Substitutions in a minibinder against a bacterial Uma2 family endonuclease

A phenylalanine on a strand marks the site on this bacterial Uma2 family endonuclease, forming a nonpolar patch with two prolines and an isoleucine, bordered by charged residues. The binder is a 63-residue miniprotein that presents two helices to it. All structures and changes in binding come from computation, with nothing measured in the laboratory.

Target sequence: MTQLIRLLDPFVRGHGLGEIFPGPIDILFGEGDYLEPDLVFVSAGDAHLVTDRGVEGPPDLIVEIVSPSTAARDRGLKRDRYRLFGVPEYWVVDPHASSVEVWHFADGADACQAFASEETLQWRPRPDGPALAIDVAELVGGR

Starting binder sequence: NPFYKLLLRIIYRIEEALAEARARGGSPEVEDEIEELEELLEIAEDFYRYHKREYEREEREAQ

Predicted structure:
Amino acid sequence: MTQLIRLLDPFVRGHGLGEIFPGPIDILFGEGDYLEPDLVFVSAGDAHLVTDRGVEGPPDLIVEIVSPSTAARDRGLKRDRYRLFGVPEYWVVDPHASSVEVWHFADGADACQAFASEETLQWRPRPDGPALAIDVAELVGGR
Amino acid sequence: NPFYKLLLRIIYRIEEALAEARARGGSPEVEDEIEELEELLEIAEDFYRYHKREYEREEREAQ
Repeated sequence: MTQLIRLLDPFVRGHGLGEIFPGPIDILFGEGDYLEPDLVFVSAGDAHLVTDRGVEGPPDLIVEIVSPSTAARDRGLKRDRYRLFGVPEYWVVDPHASSVEVWHFADGADACQAFASEETLQWRPRPDGPALAIDVAELVGGR
Repeated sequence: NPFYKLLLRIIYRIEEALAEARARGGSPEVEDEIEELEELLEIAEDFYRYHKREYEREEREAQ
């Protein structure tokens, strides 16, 4: 978690792209529905979603850091709920497997790219903006 | 703006998780959890201080 913030926050802040919030944080989807991801990014254009209770709508990125006991849920029902509520980008960070799975839901419900620890993940929060190259080994933190 | 207020809520919940982990005590897994929560608390407090300063600066400029 803390390594993920250290990798993302300087880039996000340095380019004025938005804000990173660590969990515990509530994402409120309306009608009493909520989820509590490990980390969220809210773009500057979506800053109006941020309230003192949580993020009231789909953030631009959700990251879940999984354990063996949570991994199936984070790849299954939790993923499906984030997609249903309009989250455009979802990461499953698995320190045990030393991998990251990236879901771009705009590309289809099953559109996933998996990255092993020796690979580099490119993150572009805005389609016409800068990209961050992330060493996956640094992101998973426990090589 | 509500950013620093949201961060206060996050900090409170991290402090609760720390208290619960310390009460369990003893195992290497719990000690790792405590260390990670302590690091996260530091980061959340830094974010809170940053956003609180920005809020206070904006209030002074609006006077």

Binder helix 1 lies across target F21, P24 and I25, while helix 2 covers target T2, I5 and P22. Each variant is compared with the template, the best design so far, which is initially the starting binder. Residues belong to the binder unless marked as the target's.

The first variant combines F3Y, L6H, R9G and R13K in helix 1. F3 and L6 rest on target F21, both arginines pair with target D26, and R13 also pairs with target E36. The predicted loss is large, and no reliable binding mode emerges. A polar histidine on the nonpolar patch and a helix-loosening glycine are both plausible causes.

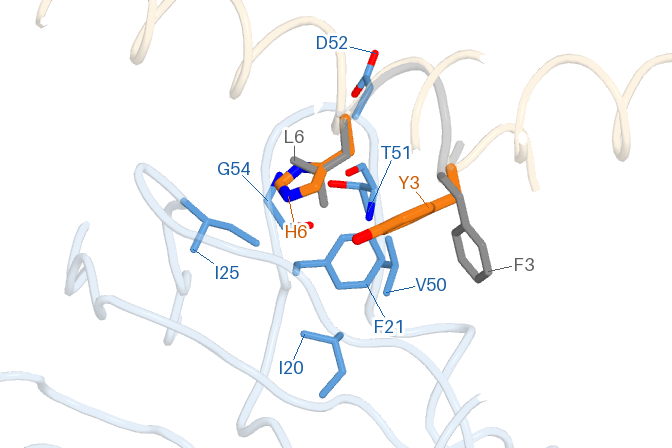
L6H and F3Y are overlaid on the template's pose near target F21, I25 and V50, with old side chains gray, new ones orange and target residues blue. Only one of the repeated predictions is pictured each time, with dashes for its possible hydrogen bonds; only those that persist from model to model count as bonds in the text.

R13F replaces the arginine that pairs with target D26 and E36, and I43S shortens a side chain lying against target T2 and I5. The modelled interface deteriorates sharply. The binder's placement is uncertain, perhaps because one helix gives up charge pairing and the other nonpolar contact.

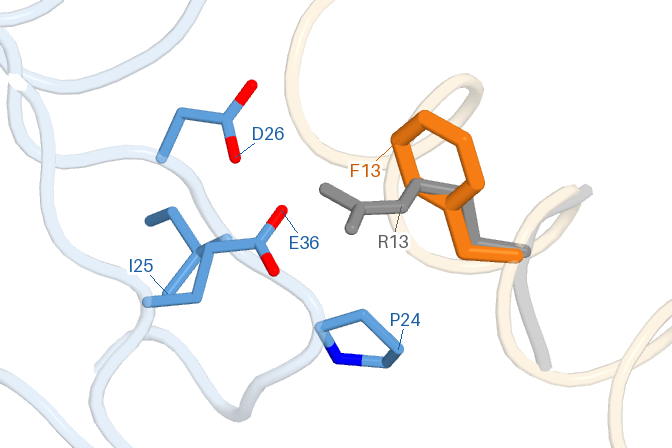
R13F is overlaid on the template's pose beside target P24, D26 and E36.

P2M, L6S, R13H and Y50D alter L6 and R13 again, along with P2, which touches target V50 and T51, and Y50, which leans on target R13. The calculation strongly disfavors the set and settles on no clear arrangement. Serine may be too small and polar to replace L6, though its effect is not isolated.

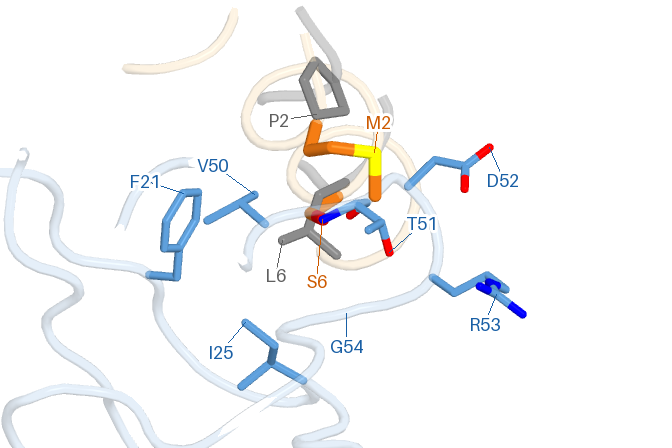
L6S and P2M are overlaid on the template's pose near target F21, I25, V50 and T51.

K5H changes the lysine beside target D52, and L40Y enlarges the leucine on target P22. Predicted binding is weaker. With no dependable structure, lost charge attraction and crowding by the tyrosine remain conjectures.

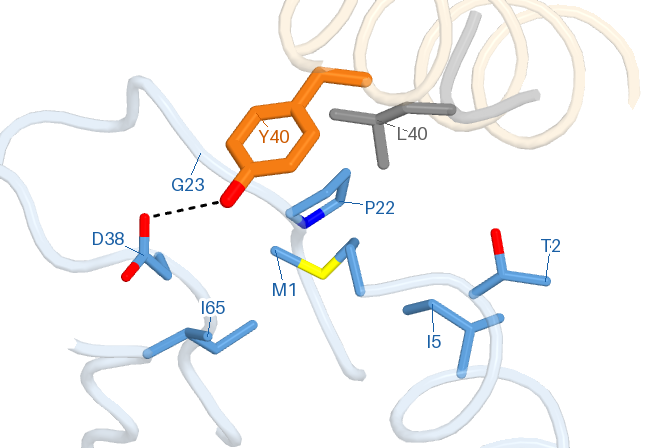
L40Y is shown with target T2, I5 and P22.

P2R, L6F and R9Q change residues along the target loop from V50 to G54, while F47S removes a ring touching target I5, D9 and P22. The variant comes out far behind in the prediction, with its position unresolved. Excess bulk at position 6 or the missing R9 salt bridge could contribute.

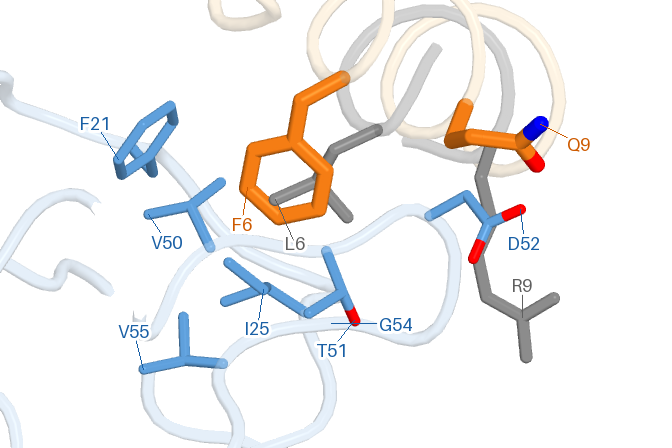
L6F and R9Q are shown with target F21, I25, D52 and G54.

K5R keeps the positive charge beside target D52, and I43M keeps a nonpolar residue at the position facing target T2 and I5. The result is a predicted loss, without a trustworthy model of the complex. Side-chain shape may therefore matter at one or both positions.

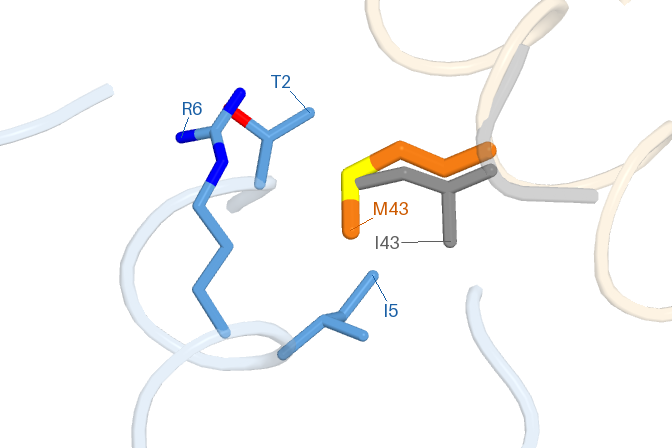
I43M is shown with target T2, I5 and R6.

F3P removes the aromatic ring from target E19, F21 and V50, and R13K changes the cation facing target D26 and E36. The modelled interface deteriorates, and the binding mode is unclear. Lysine may span two carboxylates less well than arginine's broad guanidinium group, but the proline could also contribute.

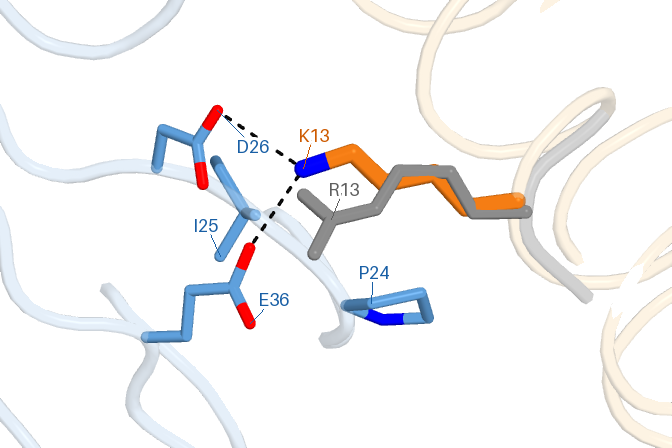
R13K is shown with target P24, D26 and E36.

F3Y adds a hydroxyl to that same ring, and Y50Q replaces the tyrosine against target R13. Predicted binding is essentially unchanged, and the template stays. Y3 keeps the contacts with target E19, F21 and V50, while Q50 hydrogen bonds to target R13, so both positions appear to allow some variation.

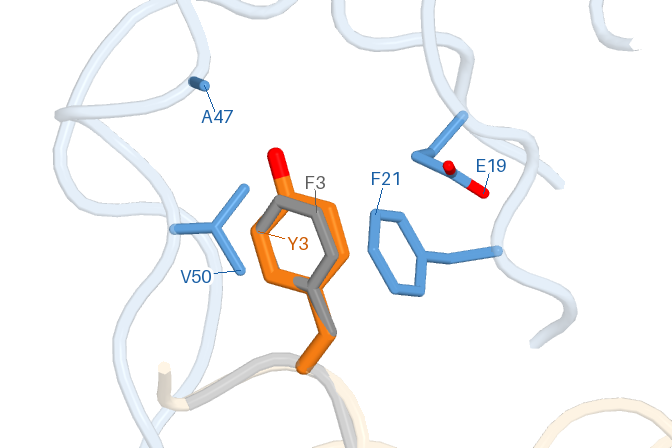
F3Y is shown with target E19, F21 and V50.

R13E reverses the charge facing target D26 and E36, and Y50D puts an acid where tyrosine meets target R13. A large predicted loss follows, and the binder cannot be placed reliably. Repulsion between E13 and the target's acids is a likely factor.

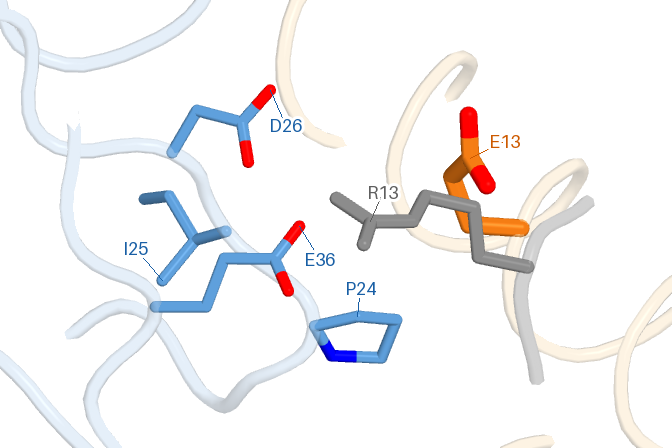
R13E is shown with target P24, D26 and E36.

In helix 2, D32A changes a residue with no stable target contact, and F47M replaces the ring on target I5, D9 and P22. The modelled interface improves, and the variant becomes the template. M47 retains only the contact with target P22, while binder E39 gains a salt bridge to target R6. Flexible methionine may let the helix settle better, and alanine may stabilize it, but their shares cannot be separated.

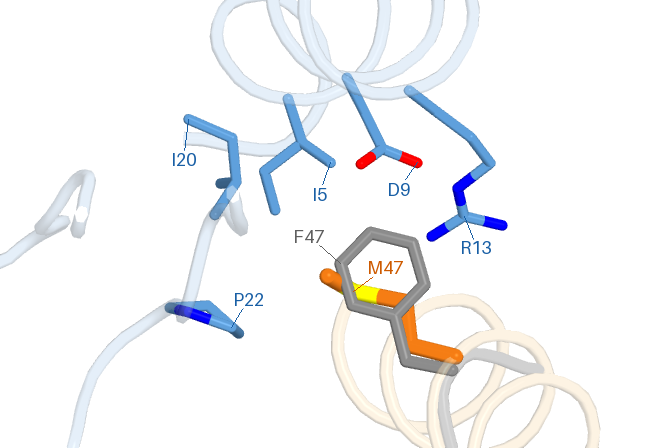
F47M is shown with target I5, D9, I20 and P22.

K5Y replaces the lysine on target D52, and H51N the histidine that hydrogen bonds to target E19. The pair is disfavored by the calculation. Y5 only grazes target D52, N51 scarcely reaches target R13 and E19, and binder P2 leaves target V50 and T51. A new hydrogen bond from N1 to the target V50 backbone apparently fails to compensate.

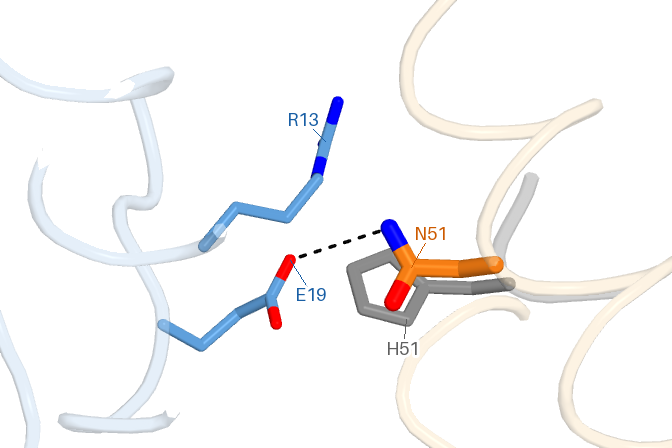
H51N is shown with target R13 and E19.

F3K and R13P replace the ring on target F21 and the arginine on target D26 and E36, while E39D and L40W alter contacts with target T2, R6 and P22. Predicted binding is much weaker. K3 pairs with target E19, D39 still pairs with target R6, and W40 spreads over target M1, T2, I5 and P22, but P13 holds no contact. Losing the salt bridges and placing proline in mid-helix probably outweigh the additions.

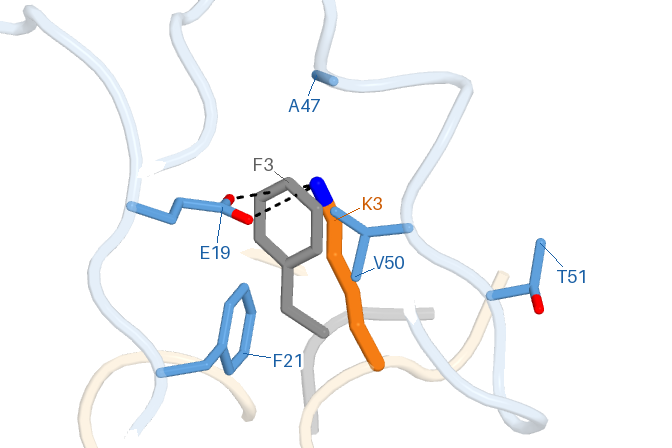
F3K is shown with target E19, F21 and V50.

K5R, I10L, R13P and L40M affect K5 on target D52, I10 on target F21, P24 and I25, the R13 salt bridges, and L40 on target P22. The variant falls far behind in the prediction. R5 and P13 make no lasting contact, L10 touches only target P22, M40 shifts to target M1, T2 and I5, and binder I14 leaves target P24. Helix 1 seems to lose its seat, plausibly through the proline.

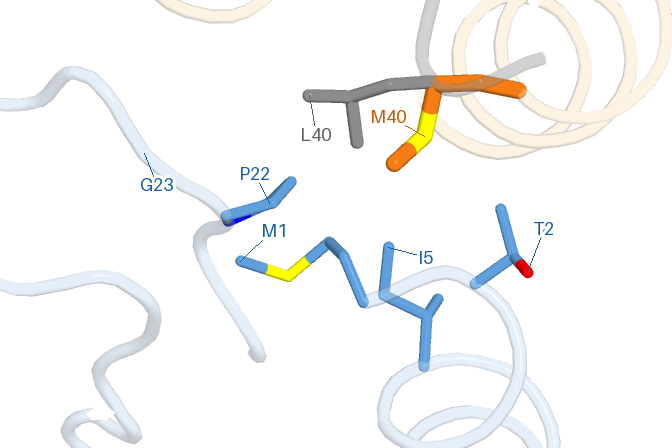
L40M is shown with target M1, T2, I5 and P22.

E15R and E59M replace a glutamate in each helix, neither in stable contact with the target. There is a predicted gain, and both substitutions enter the template. The new residues also stay off the target, so contacts do not explain the result. A less negative binder might suit the site's acidic residues.

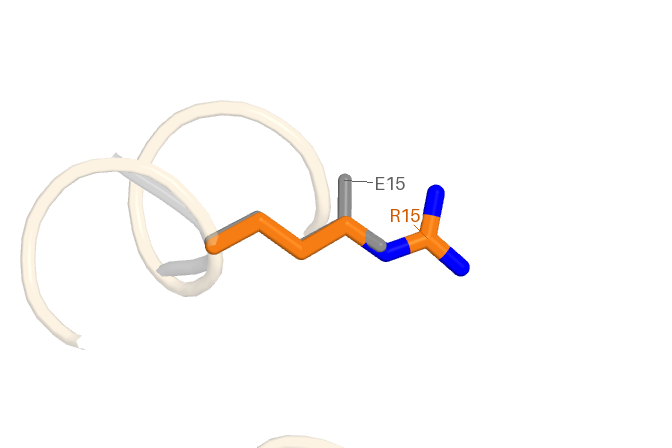
E15R is shown, with no target residue near enough to draw.

R9M, I10T, E36M and L40K come next. R9 engages target D26 and R53, I10 and L40 cover the nonpolar patch, and binder E36 has no stable partner. The modelled interface deteriorates greatly. M9 merely brushes target D52, while T10 and K40 hydrogen bond to the target backbone at P24 and G23, respectively. These bonds seem a poor exchange for a salt bridge and nonpolar burial.

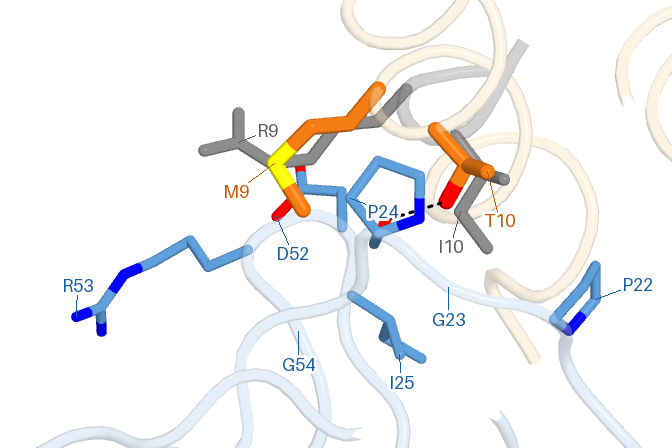
I10T and R9M are shown with target P24, I25, D52 and R53.

L6F and L7A enlarge one leucine on target F21 and shrink the other, while L40W and Y50L change the contacts with target P22 and R13. The combination is heavily disfavored by the calculation and yields no well-defined complex. The surface around target F21 may require a close match in size as well as nonpolar character.

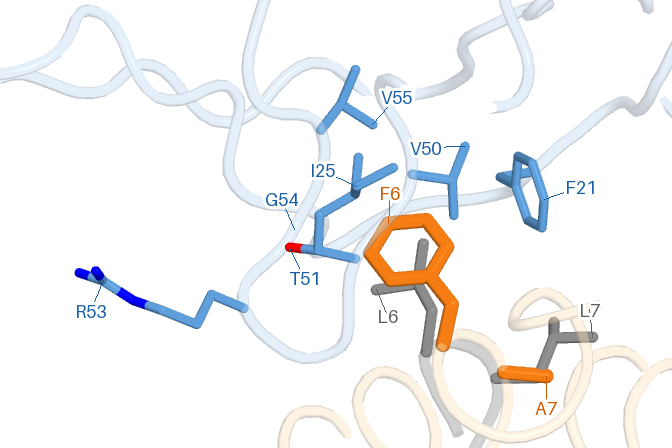
L6F and L7A are shown with target F21, I25 and G54.

F3R and L7Q make two partners of target F21 polar, R9D reverses the charge facing target D26, and E39A removes the acid paired with target R6. The predicted loss is large. R3 and Q7 both bond to target E19, but D9 disengages, A39 hardly meets the target, and binder D46 approaches the like-charged target D9. Poorer charge matching on both helices is a likely reason.

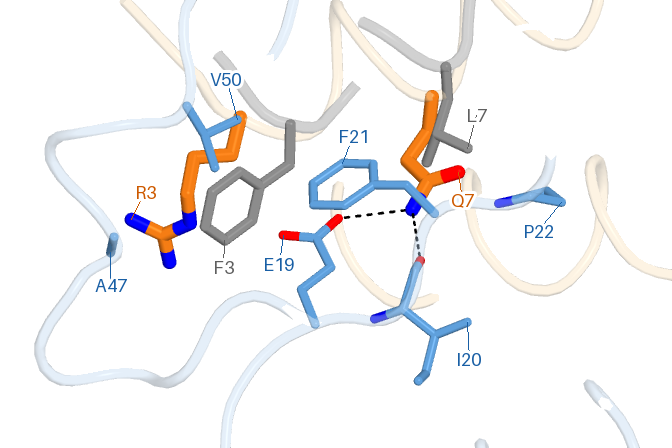
F3R and L7Q are shown with target E19, I20, F21 and V50.

L6S shortens the leucine among target F21, I25 and G54, and Y50R replaces the tyrosine on target R13. Predicted binding is far weaker. S6 trades its packing for a hydrogen bond to the target T51 backbone, and R50 pairs with target D9 but lies near the positive target R13. Both the uncovered nonpolar surface and the repulsion may count.

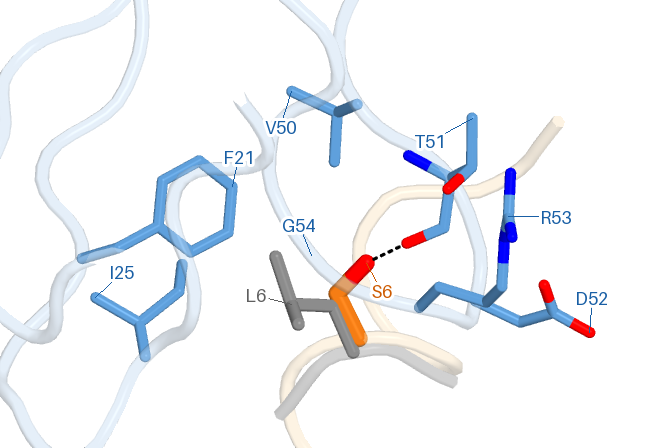
L6S is shown with target F21, I25, T51 and G54.

N1S, Y12R and A17L change residues without stable target contacts, and F3P removes the ring on target E19, F21 and V50. The variant comes out ahead in the prediction and becomes the template. S1 forms a backbone-to-backbone hydrogen bond with target V50 and touches target T51, taking over from binder P2. P3 still meets target E19 and F21, I10 adds target P22, L17 skims target P24, and R12 stays free. Proline may suit the start of the helix and help position the terminus, although no single substitution can be credited. Its acceptance here hints that R13K caused the loss when paired with F3P on the starting template.

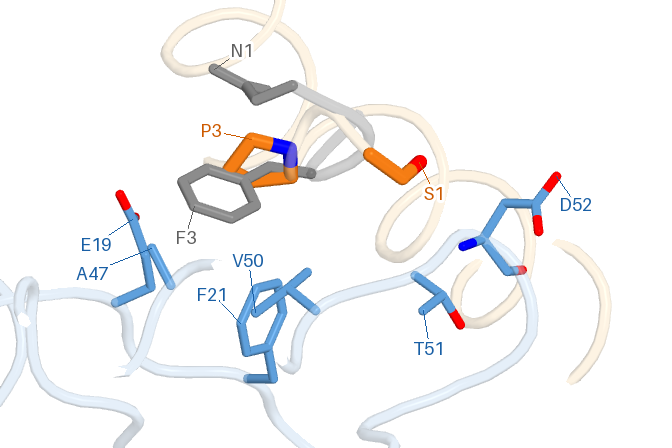
F3P and N1S are shown with target E19, F21, V50 and T51.

This variant is the best overall, carrying N1S, F3P, Y12R, E15R, A17L, D32A, F47M and E59M. Its predicted binding is far stronger than that of the start, and its interface is modelled with confidence.

Final binder sequence: SPPYKLLLRIIRRIRELLAEARARGGSPEVEAEIEELEELLEIAEDMYRYHKREYEREMREAQ

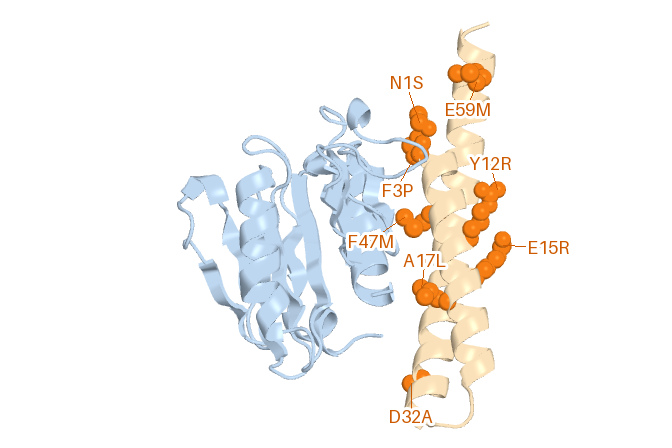
The final complex is shown with the target pale blue, the binder pale orange and side chains that differ from the start as orange spheres.

The predictions favor a binder that covers target F21, P22, P24 and I25 with medium-sized aliphatic side chains: L6, L7, I10 and I14 from helix 1, and L40 and M47 from helix 2, with I43 on target T2 and I5. Beside this core they favor arginines at positions 9 and 13, which in the final model pair with target D26 and E36. At the rim, E39 pairs with target R6, binder E36 pairs with target R143, H51 hydrogen bonds to target E19, and K5 lies on target D52. Positions 3 and 50 appear more permissive, and every predicted gain includes substitutions at positions that had no stable target contact.

Because substitutions come in groups, the preference at any one position is an inference. The calculation disfavors variants that put polar residues on the nonpolar patch, aromatic rings at positions 6 or 40, a charge at position 50 or proline in the middle of helix 1, and every variant that gives up R9 or R13. New hydrogen bonds and salt bridges do not make up for losing that core or those arginines in the predictions.